# Residue replacements in an antibody Fv against a cupin domain-containing protein

Target, a cupin domain-containing protein from a Spirochaetaceae bacterium (residues unprefixed): MKSNEIPSFFTVHDLHSETLENGVQRGIFNAPGFQFLEYRFAPGAIFPVHSHEANEQMGLVLEGSIEMTIGDESRELSPGDYYYIPRGVPHGVKTLDKPVRVLDLFSPPREDLKR

Starting Fv (heavy chain H:, light chain L:, each numbered sequentially): VH: EVQLQQSGPELVKPGASVKMSCKASGYTFTGYFMHWVKQKPGQGLEWIGYIKPRTGDTKYNEKFKGKATLTSDKSSSTAYMELSSLTSEDSAVYYCARRGREAYWGQGTLVTVSA VL: DIVMTQSPATLSVTPGDRVSLSCRASQSVGRAVHWYRQKSHESPRLLIKYATTLESGIPSRFSGSGSGSDFTLSINSVEPEDVGVYYCQNVLDLTGTFGSGTKLEIK

Co-folded model of the target and the binder:
Amino acid sequence: MKSNEIPSFFTVHDLHSETLENGVQRGIFNAPGFQFLEYRFAPGAIFPVHSHEANEQMGLVLEGSIEMTIGDESRELSPGDYYYIPRGVPHGVKTLDKPVRVLDLFSPPREDLKR
Amino acid sequence: EVQLQQSGPELVKPGASVKMSCKASGYTFTGYFMHWVKQKPGQGLEWIGYIKPRTGDTKYNEKFKGKATLTSDKSSSTAYMELSSLTSEDSAVYYCARRGREAYWGQGTLVTVSA
Amino acid sequence: DIVMTQSPATLSVTPGDRVSLSCRASQSVGRAVHWYRQKSHESPRLLIKYATTLESGIPSRFSGSGSGSDFTLSINSVEPEDVGVYYCQNVLDLTGTFGSGTKLEIK
């Protein structure tokens, strides 16, 4: 199997799955023009405030609930809720009392996650 | 209409404390951070810190740690700042400000520390 | 701490002039810079968000540019009402550190 071909059908974590220092699990899918990340969080996890200078980001809550901070705004988001983060805008996530799954889309792909 | 109404001027003695208020109206108070800014007469703006009304979380400019304490009351949509151990260097106008989708500033609270 | 350095300290201009105000961050802040104008005896007013985004209700003669550590506020054709002090603000990681300001005067 050629490792440089993008499959037409897949499960993201079957392609790439890694565990971060804080126990968060991240699946990565890279295409030339966009990138998907699928995150799995434990309850009460904190993803500290950060920003992406070169990338727009959109996301979707798949399971559980999060407190999302974007710029100086914050909201509690539930499954089916979307969010959009322009380039350079600081944001952070706190999970509440249940496990969380979130899908993030980046365009262009983040260079640090091209693997 | 969004408004940030600050409490009236304070004349206080050195060594005392003062607590001022910023009452928000016209928007969902818990959806936005509240920032505080100091301006000495004829001088520039100094960022003090923010409070996140949804959680009570705060962040301070290092210069103001131990000087300023930020709190809020969700039920009254009011943010508070307490200044302790006042000196003449604390004589200034103090603003509350909301950032985010649109920015709004209070009218300022004048604090005068007189020996 | 990130220091925001503004120049010039004072700028005297004639109505109709194009002007540029400089703001330099001591470290890269990406696009995390806001610009404000404060008129005499008034609260500051936000002009530009995240280096380039014009705030609602601000005239189109105002624009912002830059990224990383060098930022510019431009006024295409200065009006008498534009007198005041202009501040840049580092908002990286939701902070709020201000520059020292540039005073804009009309000759």

Every effect reported here rests on a prediction of the interface, so structures and outcomes alike are computed rather than measured.

## Step 1: H:glycine 31 to lysine, H:glycine 100 to lysine

This pair scores far below the starting design, which remains the template, the best design so far. H:Gly31 (CDR-H1) forms a backbone hydrogen bond with Ser74, and H:Gly100 (CDR-H3) grazes Asp72 and Glu73. The variant cannot be placed reliably; despite the nearby acids, there may be too little room for lysine.

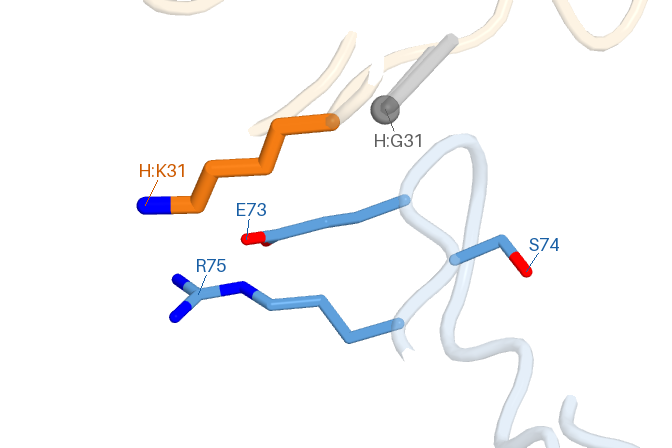
H:glycine 31 (gray) to lysine (orange), with target residues Glu73, Ser74 and Arg75 (blue). These views use one predicted model apiece and draw its polar contacts as dashes; the text counts only contacts that most of the models share.

## Step 2: H:glycine 100 to alanine, L:aspartate 93 to asparagine

These replacements are expected to help and enter the template. The new methyl group of H:Ala100 rests against Asp72, although H:Tyr32 loses its hydrogen bond to Glu73. L:Asn93 (CDR-L3) only brushes Val49, as the aspartate does, but shedding a negative charge may suit this acidic site.

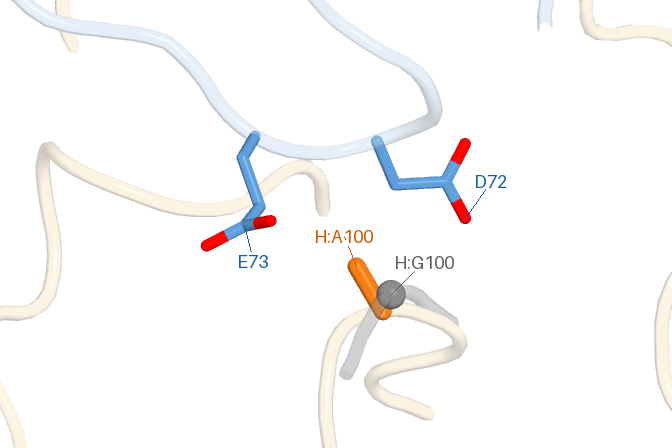
H:glycine 100 to alanine, beside Asp72 and Glu73.

## Step 3: H:phenylalanine 33 to leucine, H:threonine 55 to serine

The variant scores above the template and replaces it. H:Leu33 (CDR-H1) keeps the packing and backbone hydrogen bond with Asp72 but gives up Thr69. H:Lys52 now lies against that threonine and loses its Glu67 salt bridge, while H:Arg54 leaves Ser74 and Arg75. H:Ser55 (CDR-H2) stays peripheral. These contacts do not readily explain the gain.

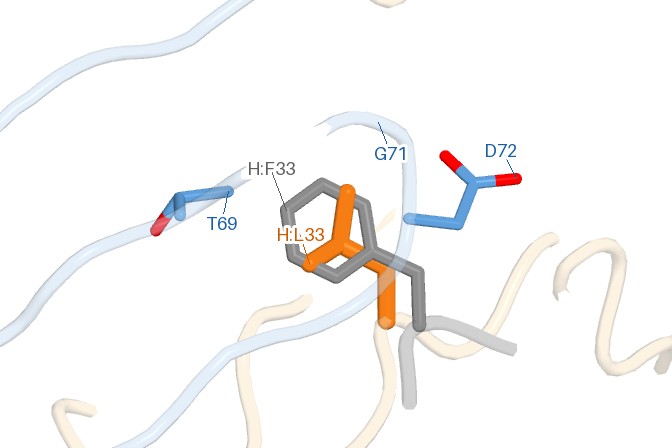
H:phenylalanine 33 to leucine, with Thr69, Gly71 and Asp72.

## Step 4: H:arginine 54 to glycine, L:leucine 94 to glutamine

The combination is computed to be neutral and is not kept. H:Gly54 (CDR-H2) loses arginine's packing against Glu67, while the H:Lys52 salt bridge returns. L:Gln94 (CDR-L3) still meets Val49 and Gly71, trading Pro90 contact for a hydrogen bond to the Gly71 backbone. Gains and losses may cancel.

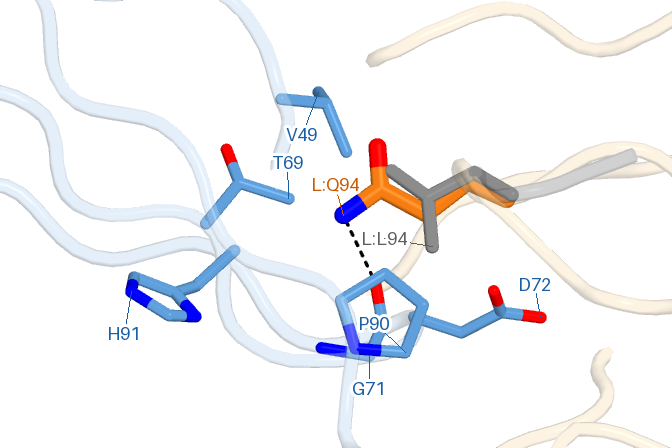
L:leucine 94 to glutamine, near Val49, Gly71 and Pro90.

## Step 5: H:arginine 54 to asparagine, L:leucine 94 to tryptophan

This design is expected to be a stronger binder and becomes the template. H:Asn54 hydrogen-bonds to Glu67 and Glu76, and H:Lys52 regains its salt bridge. L:Trp94 retains leucine's contacts with Val49, Gly71 and Pro90, adds Thr69, His91 and Gly92, and hydrogen-bonds to the Gly71 and Pro90 backbones. The broad indole probably fills this patch better, although either replacement could contribute.

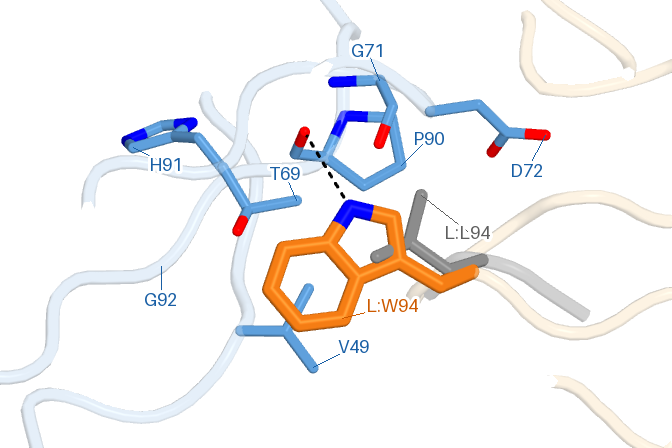
L:leucine 94 to tryptophan, with Val49, Thr69, Gly71, Pro90, His91 and Gly92.

## Step 6: L:tyrosine 50 to arginine, L:leucine 92 to valine

Together these are expected to hurt, so the template stands. L:Tyr50 (CDR-L2) covers Val89 and Pro90, a nonpolar surface that plausibly prefers a ring. Arginine keeps Val89 and bonds to the Gly88 backbone but leaves Pro90. L:Val92 (CDR-L3) loses leucine's faint contacts. Two salt bridges also disappear, H:Lys52 to Glu67 and L:Arg31 to Glu53.

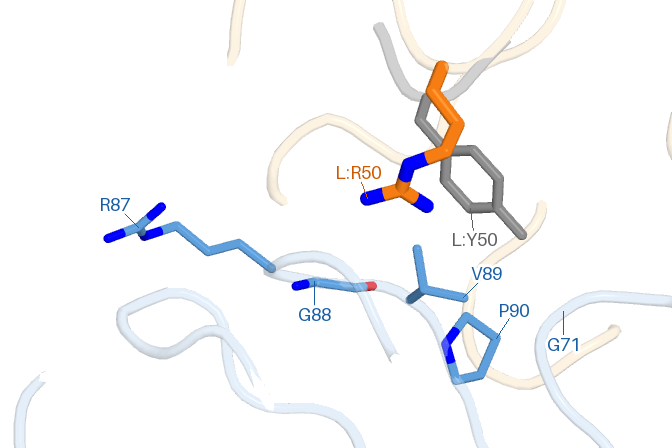
L:tyrosine 50 to arginine, beside Gly88, Val89 and Pro90.

## Step 7: L:asparagine 93 to tyrosine, L:tryptophan 94 to serine

This CDR-L3 pair scores below the template and is dropped. L:Tyr93, like asparagine, meets only Val49. L:Ser94 keeps the Gly71 hydrogen bond but none of the indole's packing, suggesting that an adjacent aromatic ring cannot compensate.

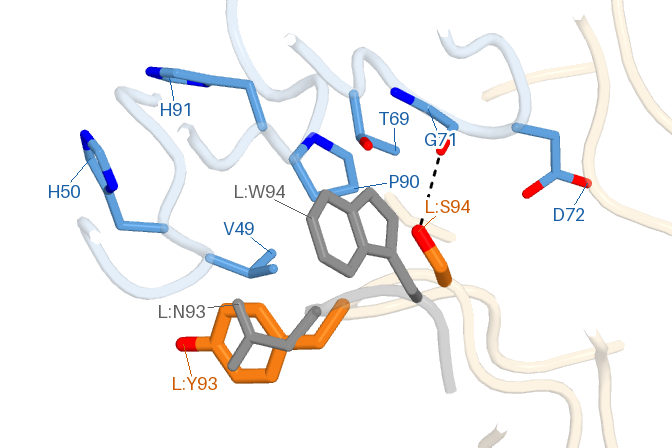
L:asparagine 93 to tyrosine and L:tryptophan 94 to serine, near Val49, Gly71 and Pro90.

## Step 8: H:leucine 33 to proline, L:arginine 31 to aspartate

The pair is computed to be highly unfavorable and is discarded. No dependable complex is predicted, so only the template offers clues. Proline lacks an amide hydrogen and could break the backbone bond to Asp72. L:Arg31 (CDR-L1) pairs with Glu53 and lies along Arg87 and Gly88; aspartate would probably repel Glu53.

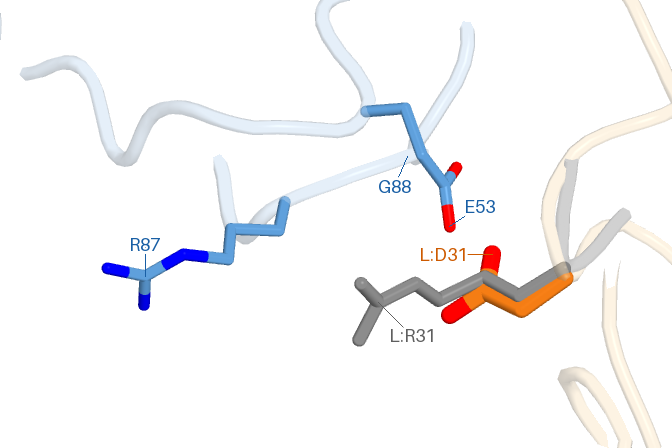
L:arginine 31 to aspartate, superimposed on the template's pose, with Glu53, Arg87 and Gly88.

## Step 9: L:glycine 30 to lysine, L:valine 91 to lysine

A much weaker binder is expected, and the template is retained. Both original residues make only glancing contact. L:Lys30 (CDR-L1) hydrogen-bonds to Ser51 and meets Glu53, while L:Lys91 (CDR-L3) forms a salt bridge with Asp72. However, H:Lys52 and L:Arg31 lose their bridges, so the new contacts may displace better ones.

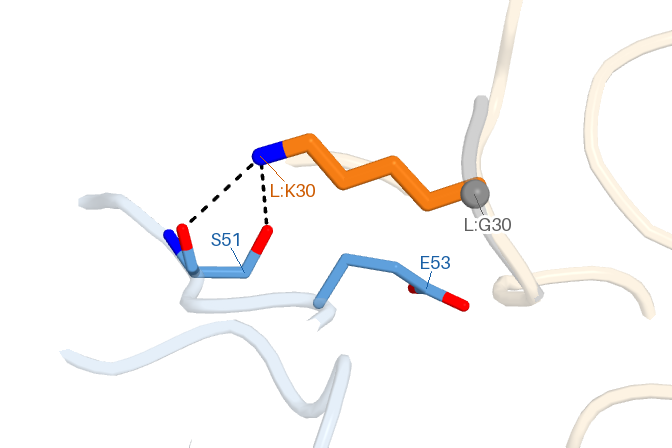
L:glycine 30 to lysine, beside Ser51 and Glu53.

## Step 10: L:arginine 31 to tyrosine, L:tryptophan 94 to tyrosine

The two tyrosines score below the template and are not adopted. L:Tyr31 still touches Arg87 but forfeits every bond to Glu53. L:Tyr94 preserves most of the indole's packing, with hydrogen bonds shifted to the Thr69 and Gly92 backbones. Lost charge pairing, including that of H:Lys52, may contribute.

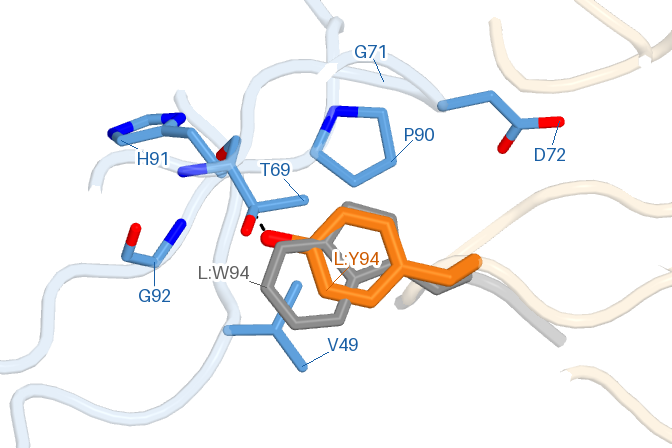
L:tryptophan 94 to tyrosine, with Thr69, Pro90 and Gly92.

## Step 11: H:serine 55 to asparagine, L:alanine 32 to leucine

These replacements are expected to hurt greatly and are set aside. Both marginal positions gain contacts: H:Asn55 hydrogen-bonds to Glu67, and L:Leu32 (CDR-L1) reaches Pro90. Yet H:Asn54 releases Glu76, and L:Arg31 leaves Arg87 and Gly88, perhaps because the larger side chains crowd their neighbors.

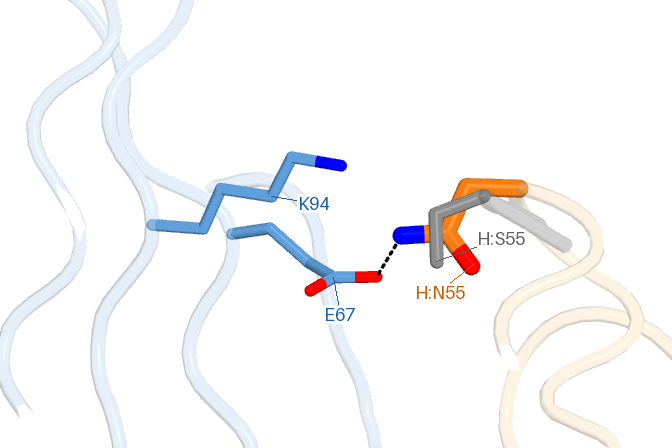
H:serine 55 to asparagine, near Glu67 and Lys94.

## Step 12: H:leucine 33 to valine, L:glycine 30 to glutamate

This variant scores far below the template, which stays. H:Val33 reproduces leucine's contacts with Asp72. L:Glu30 hydrogen-bonds to Ser51 but brings negative charge against Glu53, and the L:Arg31 and H:Lys52 salt bridges vanish. Repulsion is plausible, but the lysine variant of step 9 also falls, so L:Gly30 may sit where long side chains fit poorly.

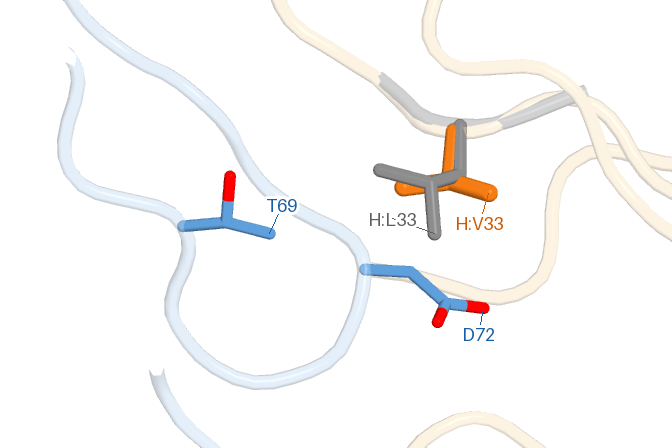
H:leucine 33 to valine, beside Thr69 and Asp72.

## Step 13: H:lysine 52 to tyrosine, L:tryptophan 94 to histidine

The combination is computed to be strongly unfavorable and is left out. H:Tyr52 (CDR-H2) hydrogen-bonds to Glu67 and Ser74 but lacks lysine's salt bridge and Thr69 contacts. The smaller L:His94 misses His91, Gly92 and the Pro90 hydrogen bond. Both losses may matter.

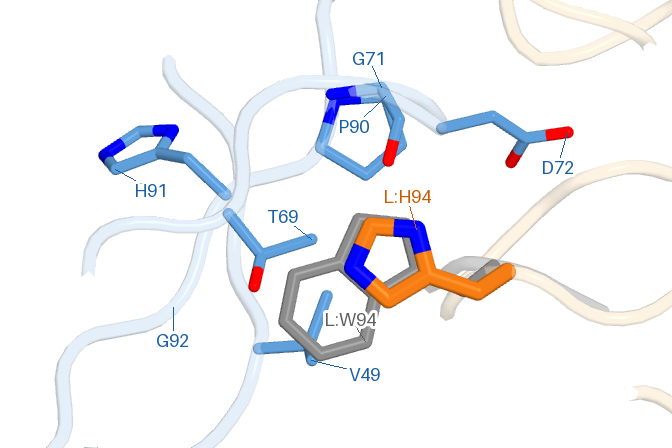
L:tryptophan 94 to histidine, with Gly71, Pro90, His91 and Gly92.

## Step 14: H:leucine 33 to phenylalanine, L:tryptophan 94 to leucine

Restoring these starting residues is expected to give a weaker binder, leaving the template unchanged. H:Phe33 reclaims the Thr69 packing from H:Lys52, while L:Leu94 reaches only Val49, Gly71 and Pro90, without hydrogen bonds. At least one of the two template residues therefore appears beneficial.

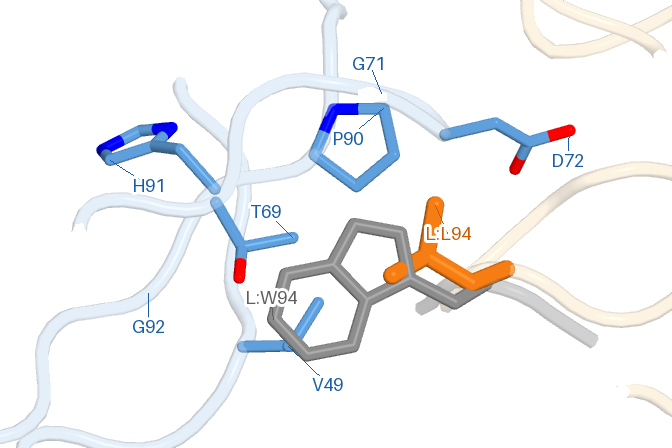
L:tryptophan 94 to leucine, near Val49, Gly71 and Pro90.

## Step 15: H:tyrosine 32 to histidine, L:arginine 31 to glutamate

This pair is expected to hurt and is not carried forward. H:His32 (CDR-H1) rests against Glu73 as tyrosine does. L:Glu31 merely skims Glu53 and Arg87, making loss of arginine's bonds to Glu53 the likelier cause.

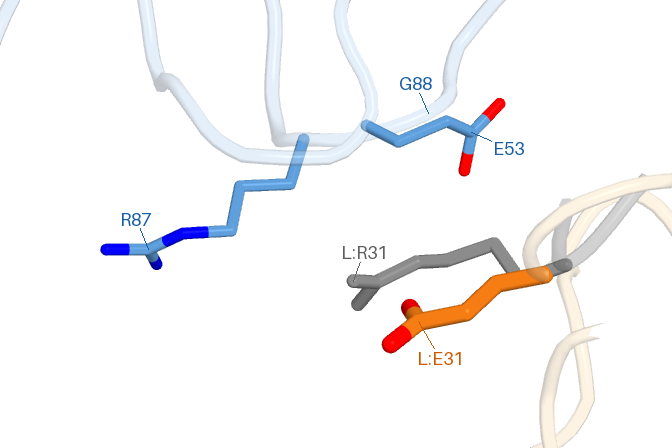
L:arginine 31 to glutamate, with Glu53, Arg87 and Gly88.

## The resulting design and what the predictions favor

The step 5 template is the best overall and scores far above the start. It carries H:Leu33, H:Asn54, H:Ser55, H:Ala100, L:Asn93 and L:Trp94.

Final Fv: VH: EVQLQQSGPELVKPGASVKMSCKASGYTFTGYLMHWVKQKPGQGLEWIGYIKPNSGDTKYNEKFKGKATLTSDKSSSTAYMELSSLTSEDSAVYYCARRAREAYWGQGTLVTVSA VL: DIVMTQSPATLSVTPGDRVSLSCRASQSVGRAVHWYRQKSHESPRLLIKYATTLESGIPSRFSGSGSGSDFTLSINSVEPEDVGVYYCQNVLNWTGTFGSGTKLEIK

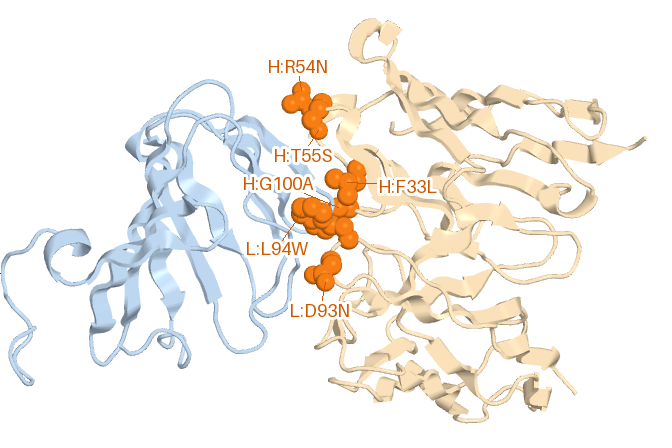
The final complex, with the target pale blue, the binder pale orange and the replaced side chains as orange spheres.

Because replacements come in pairs, preferences at single positions are inferences. On the heavy chain, the predictions favor basic groups and hydrogen-bond donors facing the target's acids: H:His35 and H:Arg99 at Asp72, H:Arg101 at Glu73, H:Lys52 at Glu67, and H:Asn54 at Glu67 and Glu76. They also favor backbone bonds from H:Gly31 and H:Leu33, and a small H:Ala100 against Asp72.

On the light chain, they favor a large, hydrogen-bonding aromatic, L:Trp94, across the Val49, Gly71 and Pro90 patch, the ring of L:Tyr50 over Val89 and Pro90, and a positive L:Arg31 at Glu53. They disfavor shrinking L:Trp94, removing the charge of L:Arg31 or H:Lys52, putting proline in place of H:Leu33, and adding bulky side chains at small interface positions such as H:Gly31, L:Gly30 and L:Ala32, even where new contacts form.